Mutational analysis of a nanobody modelled against a DUF721 domain-containing protein

The starting design was a 121-residue nanobody (VHH), modelled against a helical surface and the neighboring strands of a DUF721 domain-containing protein from unclassified Candidatus Peregrinibacteria. All structures and effects were computed, not measured, with each effect taken from a comparison of predicted interface scores. Numbering is sequential along each chain.

Target: MPFVPLSTLIPKTAAKYALKETLEASWVVYQCTQILNTDFPQLASSLQVSRYKNKILTIQTQTACVAQEIKLNQANFAKALKQKGIIVNKISLKIGSK

Starting design: EVQLVESGGGLVQAGGFLRLSCELRGSAVSKYVMAWFRQAPGKEREFVAGMDSETVYAEFVKGRFTISRDNAKSTVYLQMSSLKPEDTAIYFCARIDVSPDGGGGGNITYWGRGTQVTVSS

This is the structural model for those sequences.
């Protein structure tokens, strides 16, 4: 399934480029959240995909146990993201939403 | 609490026009990145248009849609013209909270319930 919305935008000024990055990040976070809800439904209330910038995806988790579950399944998650055209060089896991 | 209320969808003939509205309750739309996304049955949600002080559009729009806002009414609009059957979808309004530093904060997106647009051939 191709990632469509922001890959079709025409580069313009620096201000428009910043807007495009913001819109892309929002779309990526939405897609990542949908994949996590589908693949790890019992963890959905215990995590939040919070940021995508510079190919780094940040996921906040309530506990180290939740973070470990994501880490153990990282390859499958990365594969699902790649199938949607989302490139992630690193997944950053932040424990405790504080 | 964030509330986004979309309206203005409906059934329209190909070649026709519609204006979608999205009211942001409790805050001014000028403070956020506001966007429209759409989702046809069996397809993934896709970007249509977005704005802050600038505007950007998906390539498929090709000048047919215009995003705008009325800060006094706390409302963002999508003016749609030259509608095609391929534009049939649920259109979702989104508010995107962007960290001021751009590099260290998260982007939180709030979605509306969506409004159905159906374009008949």
């Amino acid at each position: 399934m191709p990632f469509v919305p922001l890959s079709t935008l025409i580069p313009k000024t620096a201000a428009k480029y910043a807007l495009k990055e913001t819109l892309e990040a929002s779309w990526v976070v939405y897609q990542c959240t949908q994949i996590l809800n589908t693949d790890f439904p019992q963890l959905a209330s215990s995590l939040q995909v919070s940021r995508y910038k510079n190919k780094i995806l940040t996921i906040q988790t309530q506990t180290a146990c939740v973070a470990q579950e994501i880490k153990l399944n990282q390859a499958n998650f990365a594969k699902a993201l790649k199938q949607k055209g989302i490139i992630v060089n690193k997944i950053s896991l932040k424990i405790g939403s504080k | 609490e964030v509330q986004l209320v979309e309206s203005g969808g409906g059934l329209v003939q190909a070649g026709g026009f519609l204006r979608l509205s999205c009211e942001l309750r409790g805050s001014a739309v000028s403070k956020y990145v506001m966007a429209w996304f759409r989702q046809a049955p069996g397809k993934e949600r896709e970007f249509v248009a977005g704005m802050d002080s600038e505007t950007v559009y998906a390539e498929f729009v090709k000048g047919r849609f215009t995003i705008s806002r009325d800060n006094a009414k706390s409302t963002v609009y999508l003016q749609m013209s030259s509608l095609k059957p391929e534009d049939t979808a649920i259109y979702f309004c989104a508010r995107i909270d962007v960290s001021p530093d751009g590099g260290g904060g998260g982007n939180i997106t709030y979605w509306g319930r969506g409004t159905q647009v159906t374009v008949s051939s």

Binder V33, F47, D52 and V56 gathered around target L19 and L23, while binder E54 lay against A15 and T55 made a backbone hydrogen bond to K16. In the framework, F37, R45 and W111 met target W27 and Y30, and E44 formed a salt bridge with K84. From CDR3, I96 and T109 contacted target S26, and G103 and N107 made backbone hydrogen bonds to strand residues R51 and S50. All mutations were in the binder, and each mutant was built on and compared with the best design so far, the working design.

V33I/A35Y was computed to be unfavorable. Binder V33 had packed against target L19, T22 and L23, with A35 just reaching L23. The mutant could not be placed confidently, perhaps because larger side chains crowded this patch.

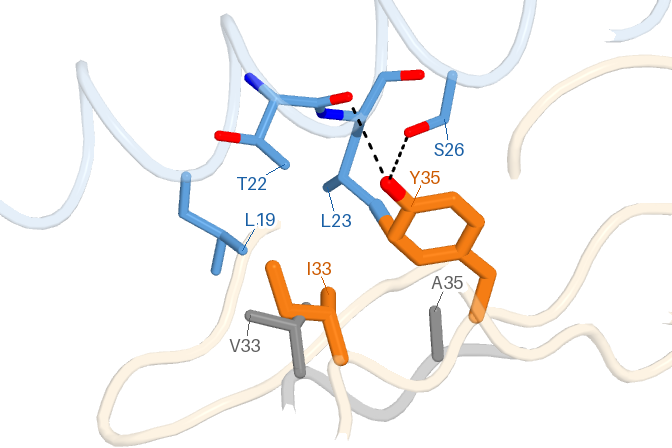
V33I/A35Y near target L19, T22, L23 and S26, with old side chains gray, new ones orange and target residues blue. Dashes in these pictures mark polar contacts in a single prediction; the description keeps to bonds found in a majority of the models.

With V33N/V98S/N107Y, the modelled interface deteriorated sharply. Two valines facing the target helix became polar, and a bulky ring was placed where the binder backbone had paired with target S50. No reliable pose remained to distinguish these possible costs.

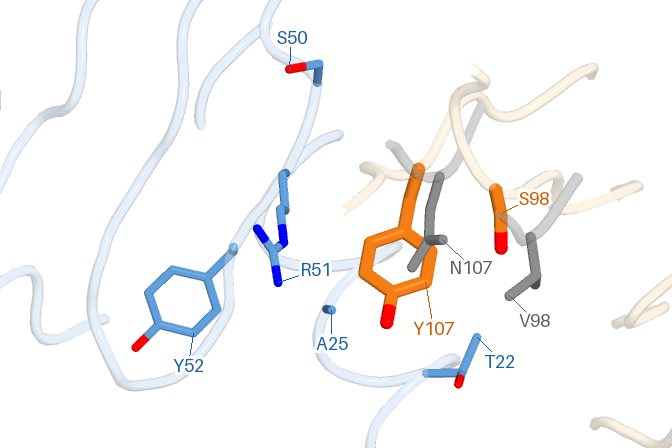
N107Y and V98S with target T22, A25, S50, R51 and Y52.

T55I/I96F was inferior by the score. Binder T55 had hydrogen-bonded to target K16, and I96 had rested on S26. The new placement was uncertain, although a rigid phenyl ring may have fitted poorly so close to the helix.

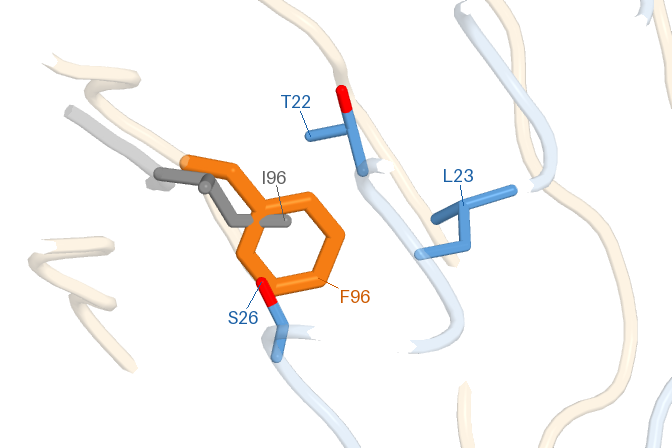
I96F beside target T22, L23 and S26.

The predicted effect of G50N/A58S/V98Y was strongly negative. Binder G50 had grazed target L19 and L23, V98 had grazed T22, and A58 had no consistent partner. No dependable complex emerged, possibly because asparagine put a polar amide against the leucines or tyrosine needed too much room.

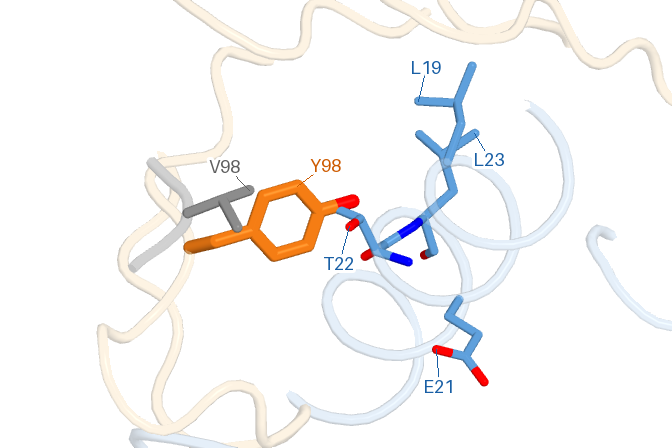
V98Y, laid onto the earlier design's pose, with target L19, E21, T22 and L23.

G102S/G105N left the score essentially unchanged and was not carried forward. Neither glycine had held a steady contact. In a shifted pose, S102 stayed free, N105 brushed target S50 and Q60, and binder E54 gained packing on K12. Small polar residues thus appeared to be tolerated here.

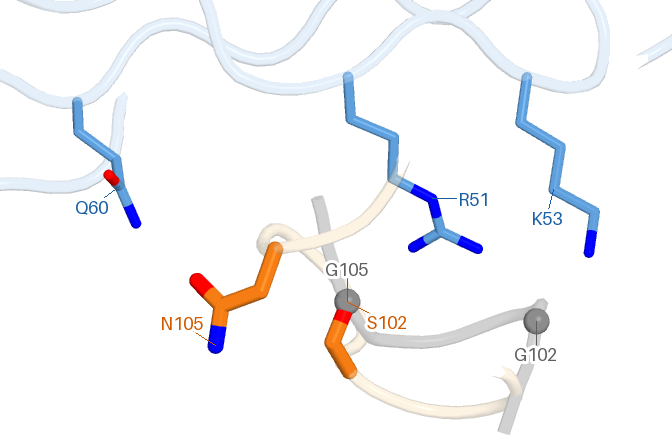
G105N and G102S with target R51, K53 and Q60.

For E54D/G104V, the modelled interface deteriorated. Binder E54 had packed on target A15, and G104 had lightly touched R51. Aspartate keeps the charge but shortens the reach, and valine restricts a backbone that glycine leaves flexible. Either could explain the lack of a well-defined pose.

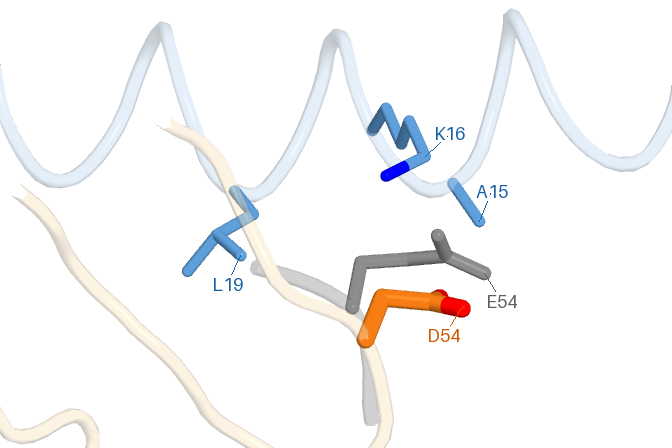
E54D near target A15, K16 and L19.

V56P/G104Q was computed to be highly unfavorable. Binder V56 had lain against target L19, K20 and L23, and proline may have distorted this segment of CDR2. The glycine beside target R51 was also lost, and the mutant had no convincing placement.

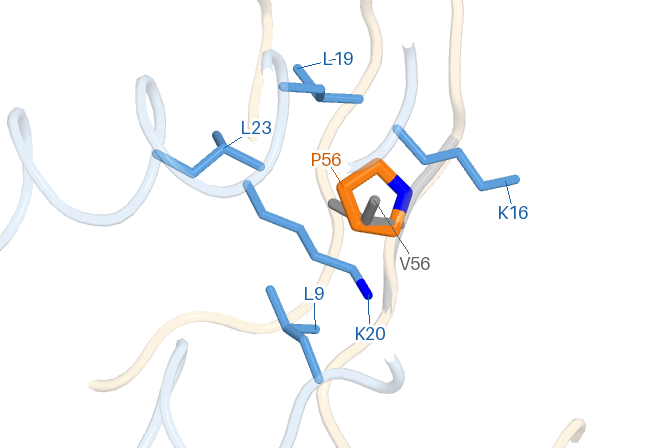
V56P, laid onto the earlier design's pose, with target L9, K16, L19, K20 and L23.

G103M/N107V was superior by the score and became the working design. The backbone hydrogen bond from binder position 103 moved from target R51 to K53, while V107 gave up the pairing with S50 and only skimmed S26 and S50. Binder I108 gained packing on target S26 and Y30, and R45 traded its W27 hydrogen bond and Y30 contact for packing on W27. The benefit may have come from a reseating of CDR3.

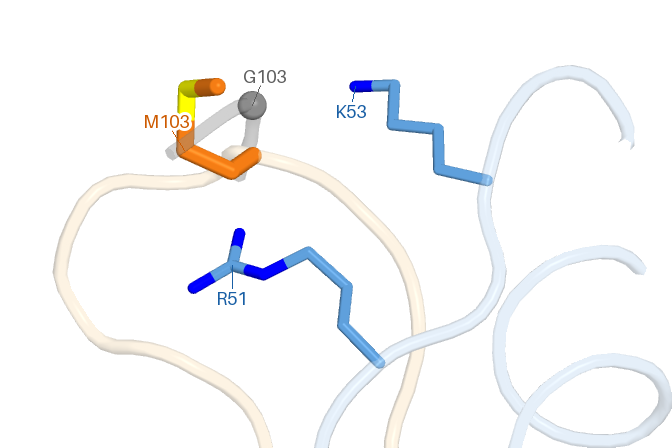
G103M with target R51 and K53.

I96V/G106S had a neutral predicted effect and was set aside. V96 kept target S26 and added T22, whereas position 106 exchanged backbone pairing with S26 for packing on R51. As the pose shifted, binder R45 gained hydrogen bonds to target W27 and Q31, but V56 left L23 and I108 left S26. Gains and losses apparently balanced.

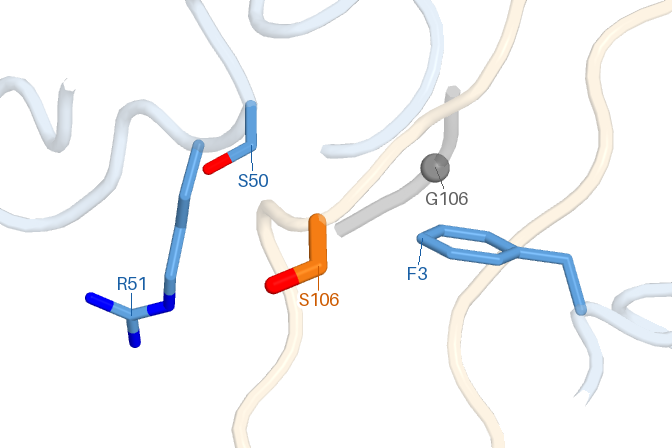
G106S with target F3, S50 and R51, the old binder laid onto the new pose.

G50F/E54Q/T55R was far inferior by the score. The mutations put a ring where binder G50 approached target L19 and L23, neutralized E54 beside K12 and K16, and added a positive charge next to K16. Crowding and poorer charge matching were both plausible, but the pose was too uncertain to tell.

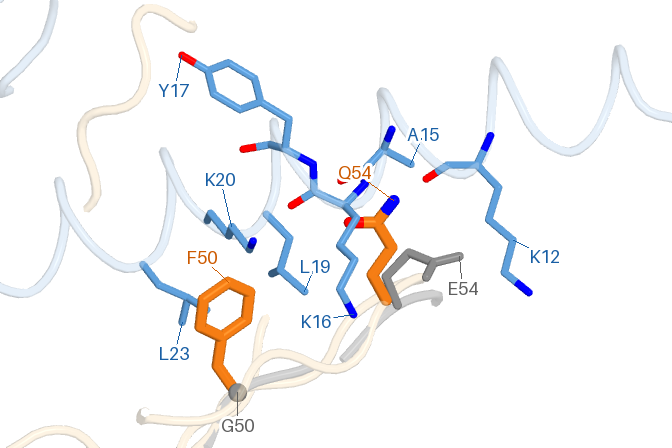
E54Q and G50F, laid onto the earlier design's pose, with target K12, A15, K16, L19 and L23.

With V98T/P100D, the modelled interface improved, and both mutations were carried forward. Threonine, similar in shape to valine but bearing a hydroxyl, turned a glancing contact with target T22 into packing. Position 100 had no steady partner before or after. Binder R45 returned to its original W27 and Y30 contacts and V56 gained target K16, while V33 lost L23 and I108 lost S26. The closer fit at T22 may have helped, though it was not tested alone.

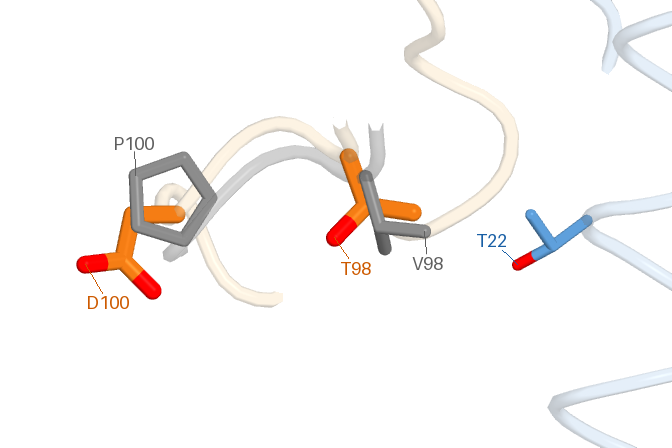
V98T and P100D with target T22.

The predicted effect of T98G/G105M/G106A was negative. Position 98 lost target T22, and position 105 exchanged backbone pairing with Y52 for packing on E21, T22 and A25. A106 lay against target R51, but the hydrogen bonds from binder S99 and G104 to R51, and from M103 to K53, disappeared. The new packing seemingly did not make up for these bonds to the strand.

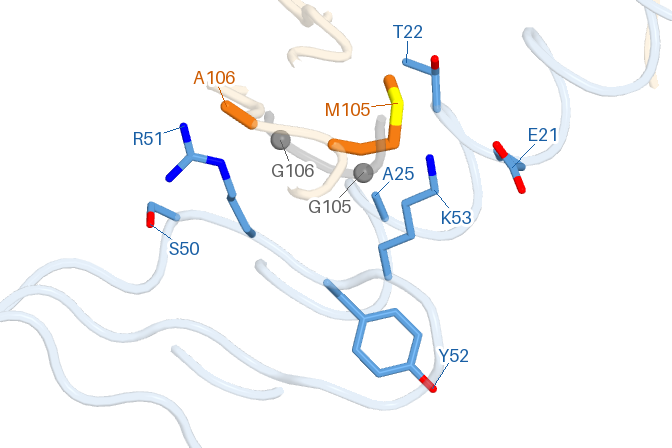
G105M and G106A with target E21, T22, A25, R51, Y52 and K53.

G50F/G105R was computed to be markedly unfavorable. Binder G50 again received a ring beside the target leucines, and G105, which had paired with Y52, acquired a positive charge near R51 and K53. The complex was no longer confidently modelled, consistent with crowding or repulsion.

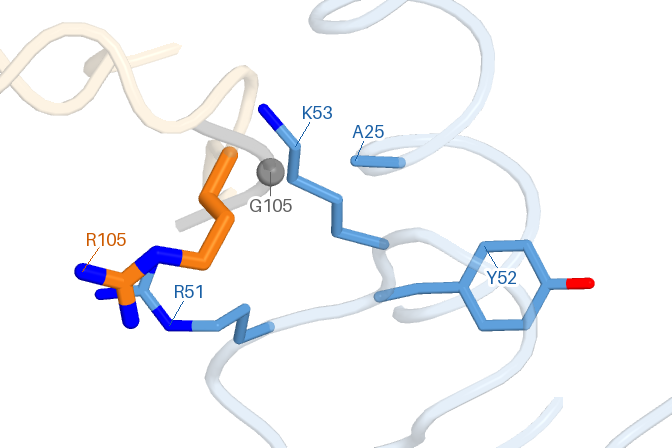
G105R, laid onto the earlier design's pose, with target A25, R51, Y52 and K53.

K31N/M103S/G104V proved inferior by the score. Binder position 31 remained out of contact. S103 hydrogen-bonded to target R51 in place of methionine's packing there and its backbone bond to K53. V104 packed on target E21 and T22, and both it and binder S99 lost their bonds to R51. Weaker attachment of the loop to the strand was again a likely cause.

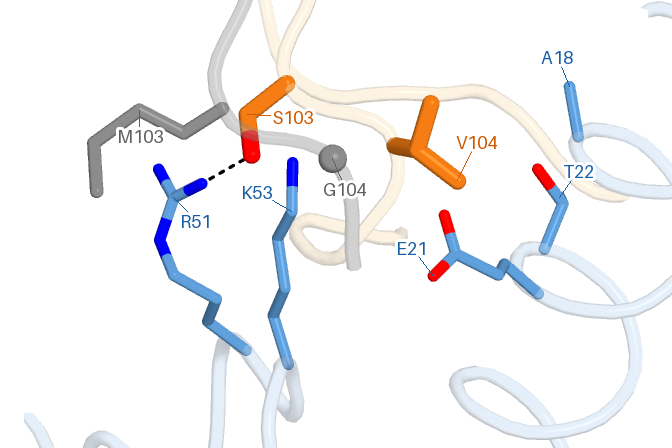
G104V and M103S with target A18, E21, T22, R51 and K53.

A28T/G106P/T109E had a positive predicted effect and gave the new working design. Where G106 had barely reached target S50 and R51, P106 packed on T22 and A25. E109 lost threonine's hydrogen bond to S26, and position 28 stayed out of contact. In the shifted pose, binder D100 formed a salt bridge with target R51 and V33 regained L23, while V56 left K16 and R45 switched back to packing on W27. Proline may have stiffened the loop in a useful shape, although its contribution was not isolated.

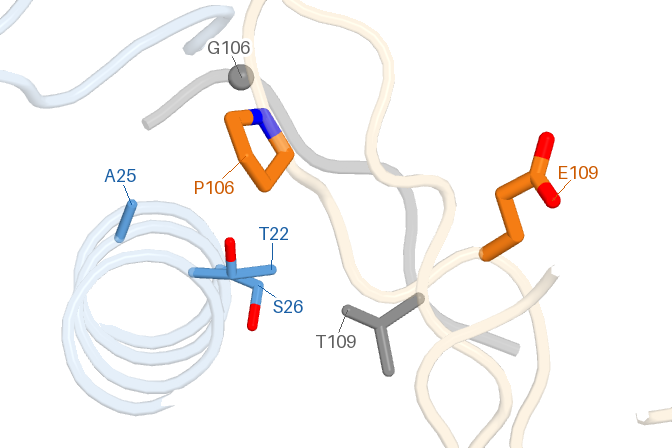
G106P and T109E with target T22, A25 and S26, the old binder laid onto the new pose.

The modelled interface deteriorated greatly with V107P/I108K. Binder V107 had only grazed target S26, V29 and S50, but I108 had packed on S26, W27 and Y30. No trustworthy pose was obtained. Lysine probably suited this largely aromatic patch poorly, and a second consecutive proline may have strained the loop.

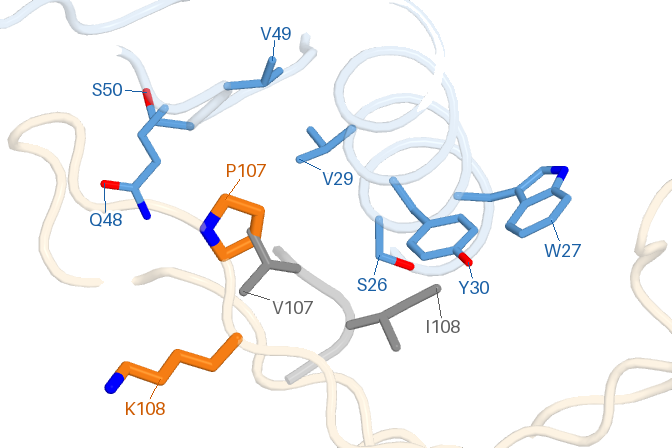
V107P/I108K, laid onto the earlier design's pose, with target S26, W27, V29, Y30 and S50.

G105Y/I108W was likewise computed to be very unfavorable. Large rings replaced the glycine now paired with target S50 and the isoleucine seated against W27 and Y30. The binder's position became uncertain, suggesting that at least one site lacked room.

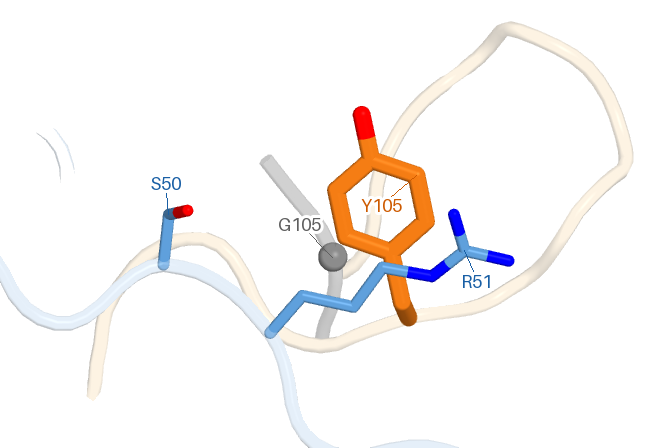
G105Y beside target S50 and R51.

For E54Q/T55I/I108V, the predicted effect was strongly negative. Q54 kept target A15 and K16 but lost K12, and I55 only brushed K16 and L19, without the hydrogen bond. V108 retained just a slight contact with S26. Binder V107 gained target V29, but W111 lost W27. Contacts thus thinned at both ends of the helical surface, which may explain the large drop.

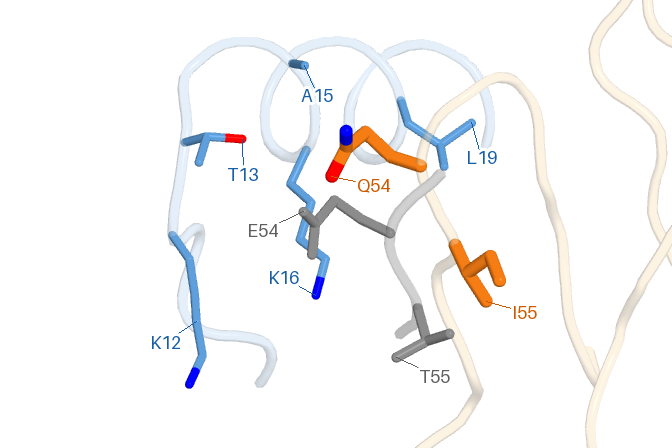
E54Q and T55I with target K12, T13, A15, K16 and L19.

The best design overall carried A28T/V98T/P100D/G103M/G106P/N107V/T109E. It was far superior to the start by the score, and its interface was predicted with confidence.

Final design: EVQLVESGGGLVQAGGFLRLSCELRGSTVSKYVMAWFRQAPGKEREFVAGMDSETVYAEFVKGRFTISRDNAKSTVYLQMSSLKPEDTAIYFCARIDTSDDGMGGPVIEYWGRGTQVTVSS

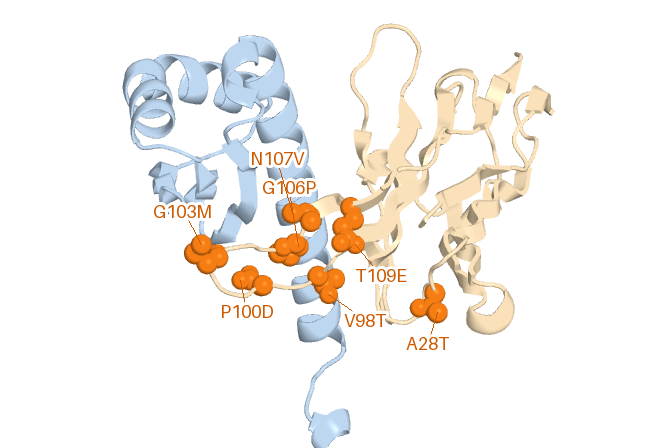
The final complex, with the target pale blue, the binder pale orange and side chains that differ from the start as orange spheres.

The predictions favored a binder that covered two hydrophobic patches on the target: L19 and L23, met by binder V33, F47 and V56, and W27 and Y30, met by F37, R45, I108 and W111. Acidic side chains suited the basic borders, with binder E54 beside target K12 and K16, E44 paired with K84, and D100 paired with R51. Binder T55 supplied a backbone hydrogen bond to K16. In CDR3, the favored arrangement placed P106 on target T22 and A25, a compact aliphatic residue at binder position 96 on S26, and M103 on Q60, with M103 and G105 making backbone bonds to S50.

The predictions disfavored mutants that replaced binder V33, G50, E54, T55 or G104, put a large side chain at 105, or changed I108 to a charged, larger or smaller residue. Loosening CDR3 from the target strand also accompanied poorer outcomes. Because every mutant combined several mutations, these preferences for individual positions remained inferences.